Shaping a minibinder for ATP synthase subunit delta

The target is ATP synthase subunit delta from unclassified Eubacteriales, or possibly one domain of it. The site spans helices and neighboring loops, where a hydrophobic patch lies among polar and charged residues.

Target sequence: MVGVVHIRYAEALYKVATSNNKIDLIADELNAIKKILDEQKDFMKILCHPKINEESKINMVKNIFDKKISEEIMGIITLVINKNRENILIKIFDEYVSIVKKNKNIVTATITSAIVLQDEHVNKIKDKLKQAVNKEIEIKTIIDKKIIGGLKIQVGNTVFDRTVKAKLENLRKAL

The starting binder, 74 residues long: MSEELSEEEFDELVNQAKEEYRKLAKGKNKKLTEEILENAEKAVREIYKQSPEISPFLISVLVFFLRQALKAQQ

Backbone model:
Amino acid sequence: MVGVVHIRYAEALYKVATSNNKIDLIADELNAIKKILDEQKDFMKILCHPKINEESKINMVKNIFDKKISEEIMGIITLVINKNRENILIKIFDEYVSIVKKNKNIVTATITSAIVLQDEHVNKIKDKLKQAVNKEIEIKTIIDKKIIGGLKIQVGNTVFDRTVKAKLENLRKAL
Amino acid sequence: MSEELSEEEFDELVNQAKEEYRKLAKGKNKKLTEEILENAEKAVREIYKQSPEISPFLISVLVFFLRQALKAQQ
Repeated sequence: MVGVVHIRYAEALYKVATSNNKIDLIADELNAIKKILDEQKDFMKILCHPKINEESKINMVKNIFDKKISEEIMGIITLVINKNRENILIKIFDEYVSIVKKNKNIVTATITSAIVLQDEHVNKIKDKLKQAVNKEIEIKTIIDKKIIGGLKIQVGNTVFDRTVKAKLENLRKAL
Repeated sequence: MSEELSEEEFDELVNQAKEEYRKLAKGKNKKLTEEILENAEKAVREIYKQSPEISPFLISVLVFFLRQALKAQQ
């Protein structure tokens, strides 16, 4: 029965990949492995066969994916084989890729202002940014009194400098 | 692929796959070619000894692996 076990393996792999700065590389390698497994389904039948010993399964994986598989991925495959959980291997790969995509859809927006912003204003900015970039937004606020009025918003590598002058000019035109 | 291969049928198919790979890899690195064949053959024969009933799957995987290895030599 598929429970949450594959999620725990995928989270462990993501944590190791993050620590080694290999998040995207591992995602690319897992997608390539999954394509091979989809093209040759007999490979999974062999991996899931209960009478084949762990060493033979590991050696077959090494031979097929030689030099195309990171040590982190080989480690997870070895652990899965040692725990007799080969049947969830593809689910682990799918979940890892899903975690990567989910985390890339969450961006940090840094709002720099001269004063503490009310929660209502922060939420308005969050909603407008979410609509503009079609991603989930995490707000981080910074107080900088050297900014005399206005807001500086940084989303990823992009900076939106909304000075009080620009806002007043736009409001004046609307009136 | 529901039927177990006899040892003689398995040997014949393994040898056929090896000879086809050698023909297609002719003119490439001969030492690498023989290393690829030796490693692949050893792996499938060790598994065959443990579970002969999956031998058709072993042949399918062997042929697939050798085709992938041939593409990588280009």

Every structure here is modeled, and every binding outcome is predicted rather than measured. Mutations are always in the binder, and each mutant is made from and compared with the best design so far.

1. What does A43S+I47V+E53G do, given that A43 grazes target N63, I47 rests on target I46, I52 and M60, and E53 hydrogen-bonds to target H49? It is predicted to bind far worse. No reliable pose emerges, perhaps because hydrophobic bulk and a hydrogen-bonding side chain go together.

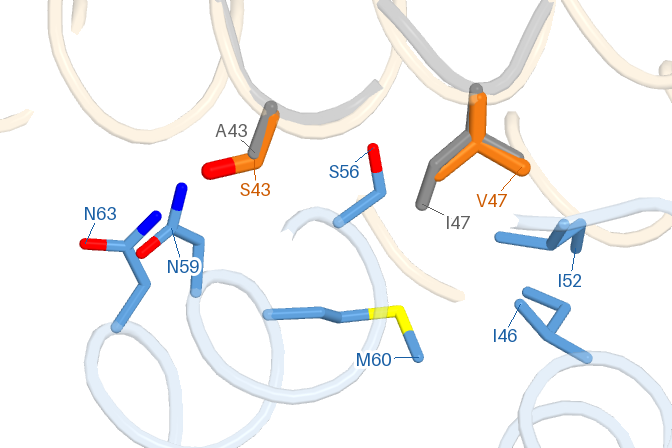
I47V and A43S near target I46, I52, M60 and N63, with old side chains gray, new ones orange and target residues blue. Throughout, dashed lines are the polar contacts of just the one model drawn; some don't hold up in repeat predictions, and the text doesn't count them.

2. E53 bonds to target H49, L58 touches target I46, and F64 covers target I36, E39 and Q40, so how does E53R+L58F+F64G fare? It underperforms badly in silico. Its placement is uncertain; glycine may both remove packing and loosen the binder's third helix.

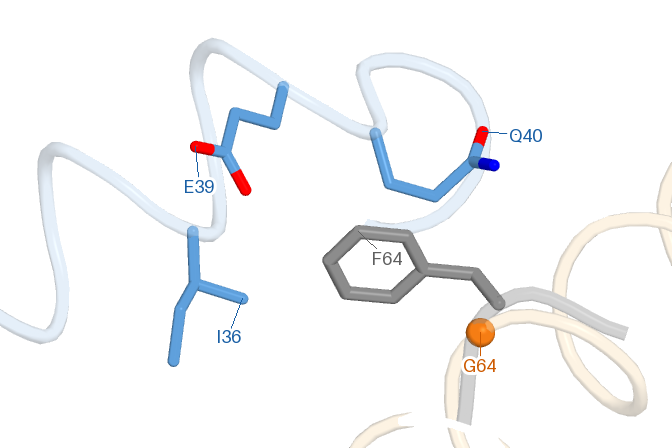
F64G beside target I36, E39 and Q40.

3. What about S51D+F65A, where S51 skims the target loop at H49, K51 and I52, and F65 lies against target N63 and I64? The pair is expected to reduce affinity sharply. Without a dependable pose, lost packing at 65 and an awkward charge at 51 are only guesses.

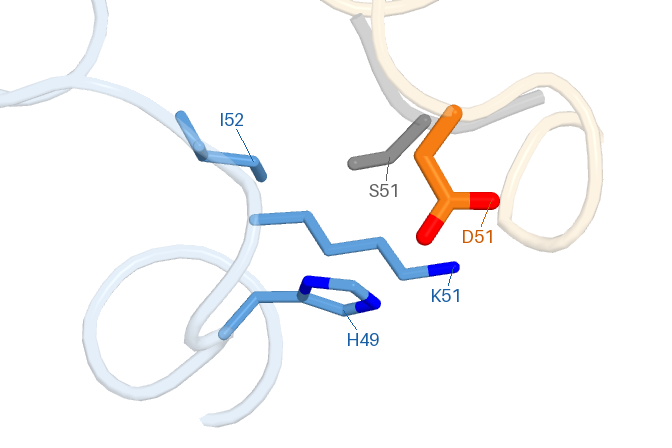
S51D beside target H49, K51 and I52.

4. How does E46S+L58Y+V61L compare, when E46 brushes target S56, L58 meets target I46, and V61 sits among target Q40, D42, F43 and I46? It is predicted to impair binding severely. The model cannot place it confidently, and the larger third-helix residues may crowd the site.

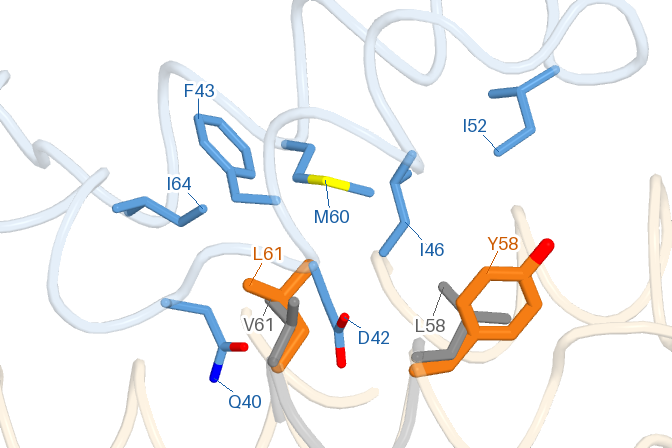
V61L and L58Y near target D42, F43 and I46.

5. E46 hardly reaches target S56, and S51 only skims the target loop, so what follows from E46F+S51L? Predicted binding is much worse. No convincing complex forms, possibly because these partly polar margins suit large hydrophobic groups poorly.

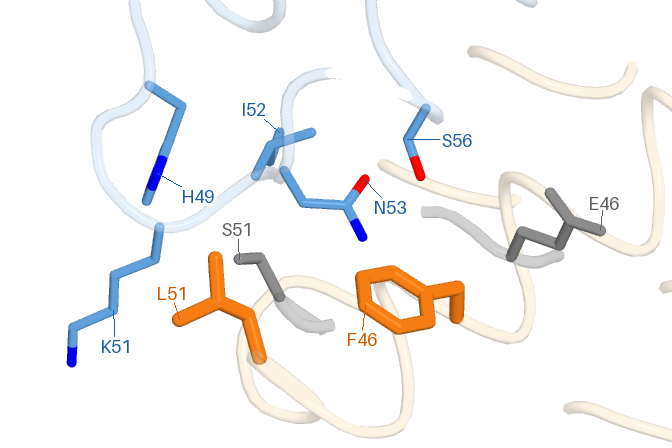
S51L and E46F near target H49, K51, I52 and S56.

6. What happens with A25S+F57S, where first-helix A25 has no lasting target contact and F57 leans on target D42, K45 and I46? This mutant far outperforms the start in silico and is carried forward. S57 hydrogen-bonds to target D42 and still touches I46, while binder S51 gains a bond to target H49. A small hydroxyl plausibly suits the aspartate better than a ring does, though S25, still off the interface, may contribute.

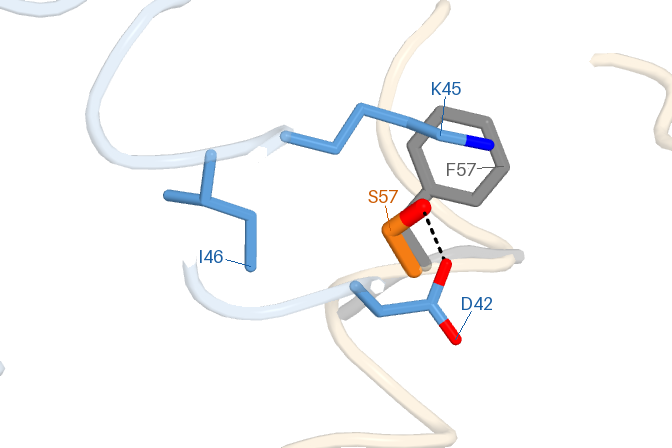
F57S beside target D42, K45 and I46.

7. S60 bonds to target Q40 and D42, V61 touches target D42, F43 and I46, and F65 meets target N63 and I64; what does S60Y+V61F+F65W bring? It is predicted to bind worse. F61 reaches target M60 and I64, and W65 keeps the same partners, but Y60 loses the hydrogen bonds, which may outweigh the added packing.

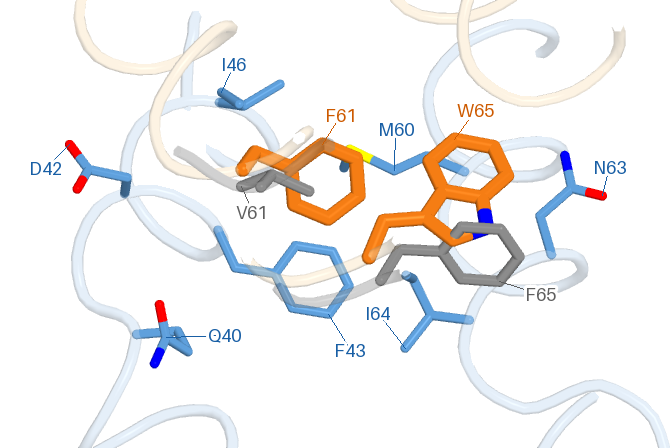
V61F and F65W near target F43, I46, M60, N63 and I64.

8. What comes of I54L+Q68M, with loop residue I54 against target K45 and H49, and Q68 lacking a steady partner? Predicted binding is essentially unchanged, and neither mutation is kept. L54 adds target I46 and I52, and M68 finds target I36, but losses elsewhere, including binder S51's hydrogen bond, may cancel these gains.

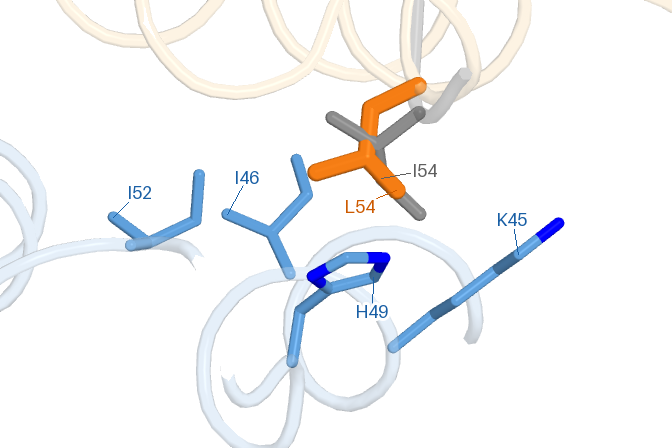
I54L beside target K45, I46, H49 and I52.

9. N39 grazes target N63, I47 rests on target I52, S56 and M60, and S60 bonds to target Q40 and D42, so where does N39Y+I47Y+S60L land? It is expected to reduce affinity greatly. Its pose is unresolved; tyrosine may be too large at 47, and leucine's side chain cannot replace serine's hydrogen bonds.

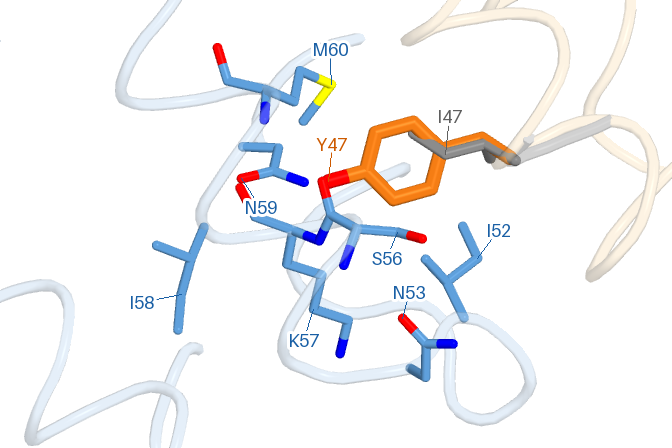
I47Y near target I52, S56 and M60.

10. How does S57Q+S60E+V61L fare, given that both serines hydrogen-bond to target D42 and V61 touches target D42, F43 and I46? In silico it underperforms by a wide margin. L61 extends to target M60 and I64, but Q57 merely touches target D42 and E60 scarcely reaches it. Lost hydrogen bonds and repulsion between carboxylates are likely causes.

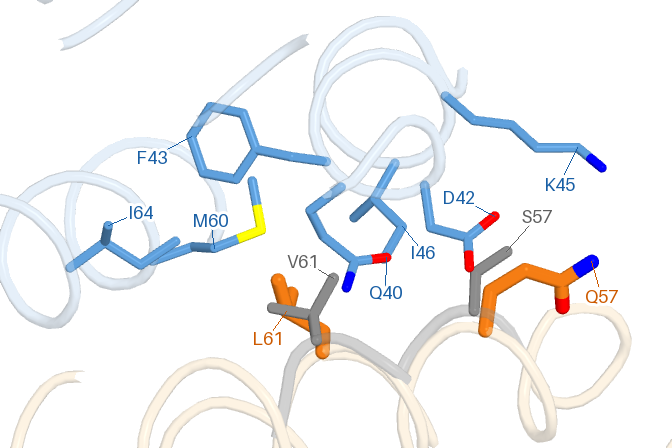
V61L and S57Q near target D42, F43, I46 and M60.

11. Q50 bonds to target S56 and the N53 backbone, F64 covers target I36 and Q40, and F65 meets target N63 and I64; what of Q50E+F64M+F65W? It is predicted to bind far worse. Yet those partners all remain, and M64 adds target F43. Binder S51 loses its bond to target H49, but the contacts do not explain so large a drop.

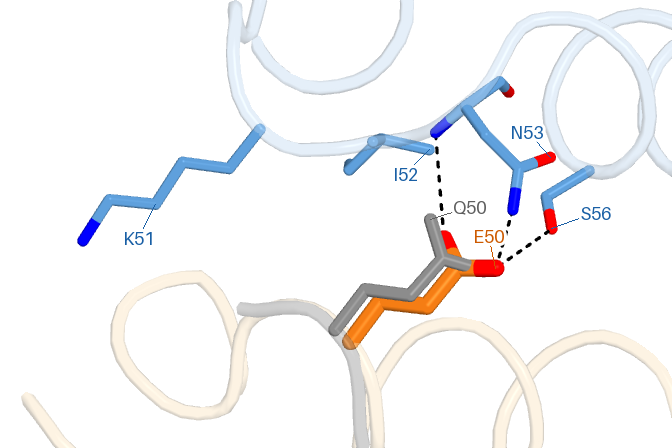
Q50E beside target N53 and S56.

12. What does E3D+A43V+S51A do, when E3 is off the interface, A43 grazes target N63, and S51 bonds to target H49? It is expected to enhance affinity and becomes the best design so far. D3 stays out of contact, V43 settles on target M60 and N63, and A51 on target K51 and I52. Compact nonpolar groups may repay the lost bond, though their effects cannot be separated.

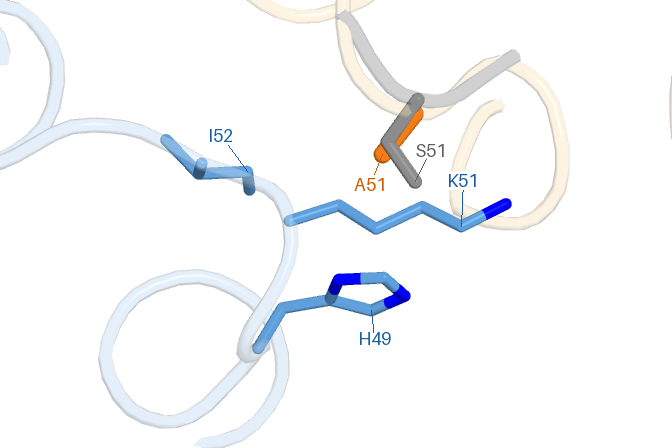
S51A beside target H49, K51 and I52.

13. E46 brushes target S56, E53 bonds to target H49 and forms a salt bridge with K51, and V61 touches target D42, F43 and I46, so what follows from E46Y+E53K+V61T? The set is predicted to impair binding greatly. No trustworthy pose results; K53 may repel target K51, and threonine brings a hydroxyl to a largely hydrophobic spot.

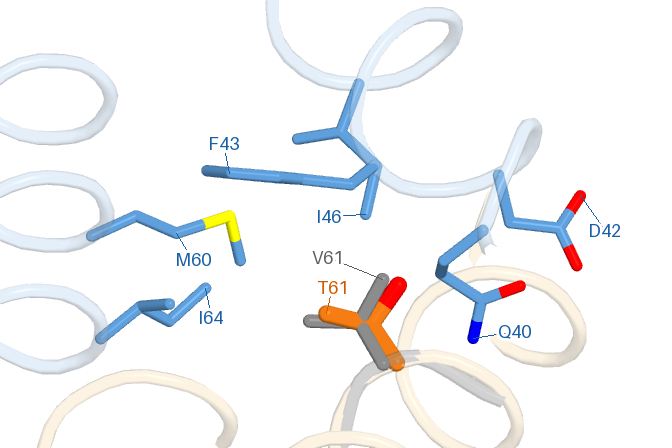
V61T near target D42, F43 and I46.

14. And E46D+A51P+V61A, with E46 and V61 placed as before and A51 against target K51 and I52? It strongly underperforms in silico. The binding mode is unclear, but proline could distort the binder's loop, and alanine could leave a gap beside target F43 and I46.

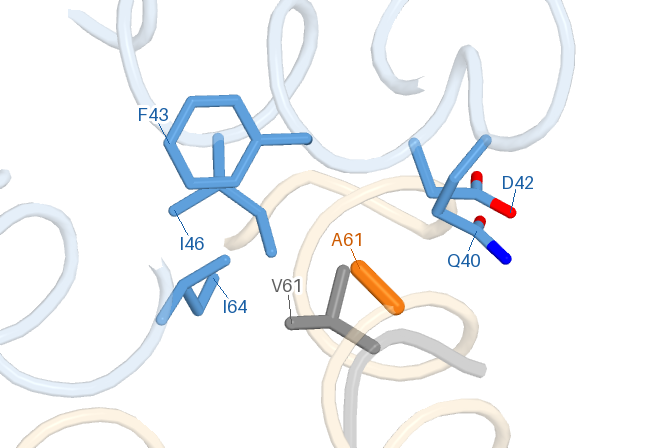
V61A near target D42, F43 and I46.

15. F64 covers target I36 and Q40, F65 meets target N63 and I64, and Q68 just reaches target K68; how does F64L+F65M+Q68M compare? It is predicted to improve binding, and all three mutations are kept. L64 adds target I64, M65 adds target M60, and M68 lies against target I36 and K68. Together, flexible aliphatic chains may follow this surface more closely than rings.

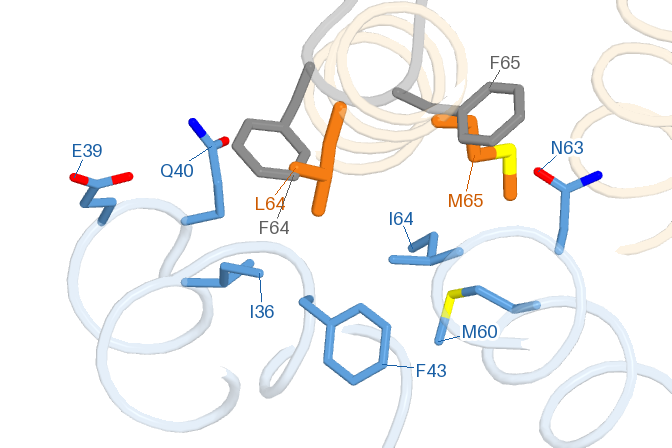
F64L and F65M near target I36, M60, N63 and I64.

16. What about V44I+S57R+M65F, where V44 has no steady partner, S57 bonds to target D42, and M65 touches target M60, N63 and I64? This mutant is predicted to bind worse. I44 remains out of contact, R57 forms a salt bridge with target D42 but approaches K45, and binder F65 misses target M60. Charge repulsion and poorer packing may both matter.

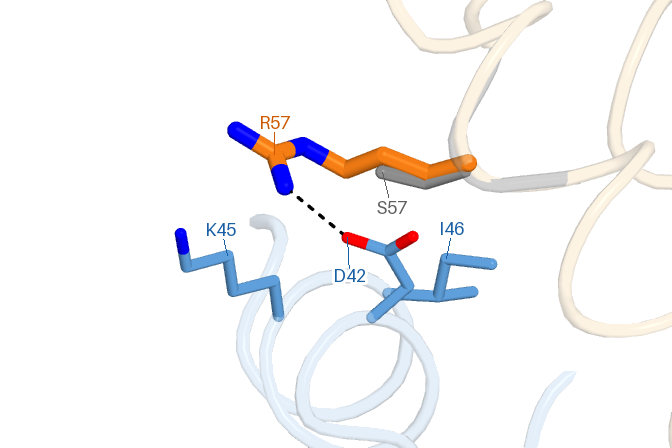
S57R beside target D42, K45 and I46.

17. A51 rests on target K51 and I52, I54 on target I46 and H49, and M65 on target M60, N63 and I64, so what does A51I+I54M+M65F do? It is expected to reduce affinity. I51 adds target H49 and M54 keeps its partners, but binder F65 again misses target M60, and V61 leaves target D42 and F43. A bulkier loop may shift the binder.

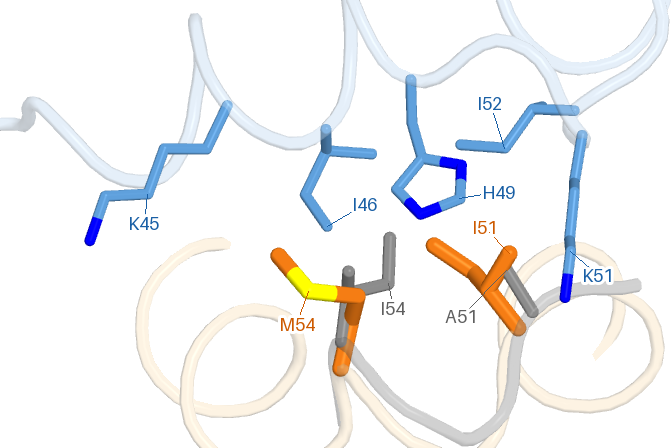
A51I and I54M near target I46, H49, K51 and I52.

The best design overall is mutant 15, which carries E3D+A25S+A43V+S51A+F57S+F64L+F65M+Q68M. It has a confidently modeled interface and is predicted to bind far better than the start.

Its sequence: MSDELSEEEFDELVNQAKEEYRKLSKGKNKKLTEEILENAEKVVREIYKQAPEISPSLISVLVLMLRMALKAQQ

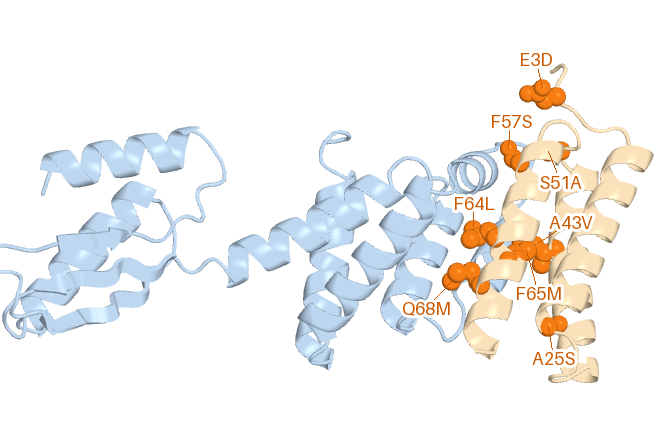
The whole final complex, with the target pale blue, the binder pale orange and side chains that differ from the start as orange spheres.

What, then, does this target want? Because mutations come in groups, preferences at single positions are inferences. The predictions favor moderately sized hydrophobic side chains at binder V43, I47, L58, V61, L64, M65 and M68, covering target I36, F43, I46, I52, M60 and I64. Around them, they favor small hydrogen-bond donors at binder 57 and 60 for target D42, glutamine at 50 for target N53 and S56, alanine at 51 against the target loop, and glutamate at 53 for target H49 and K51.

The predictions disfavor combinations that put bulky or charged residues at binder 51, 57 or 60, remove the acid at 53, replace I47 or V61, strip 64 or 65 down to tiny residues, or return a ring to 65. More contacts alone do not ensure better predicted binding.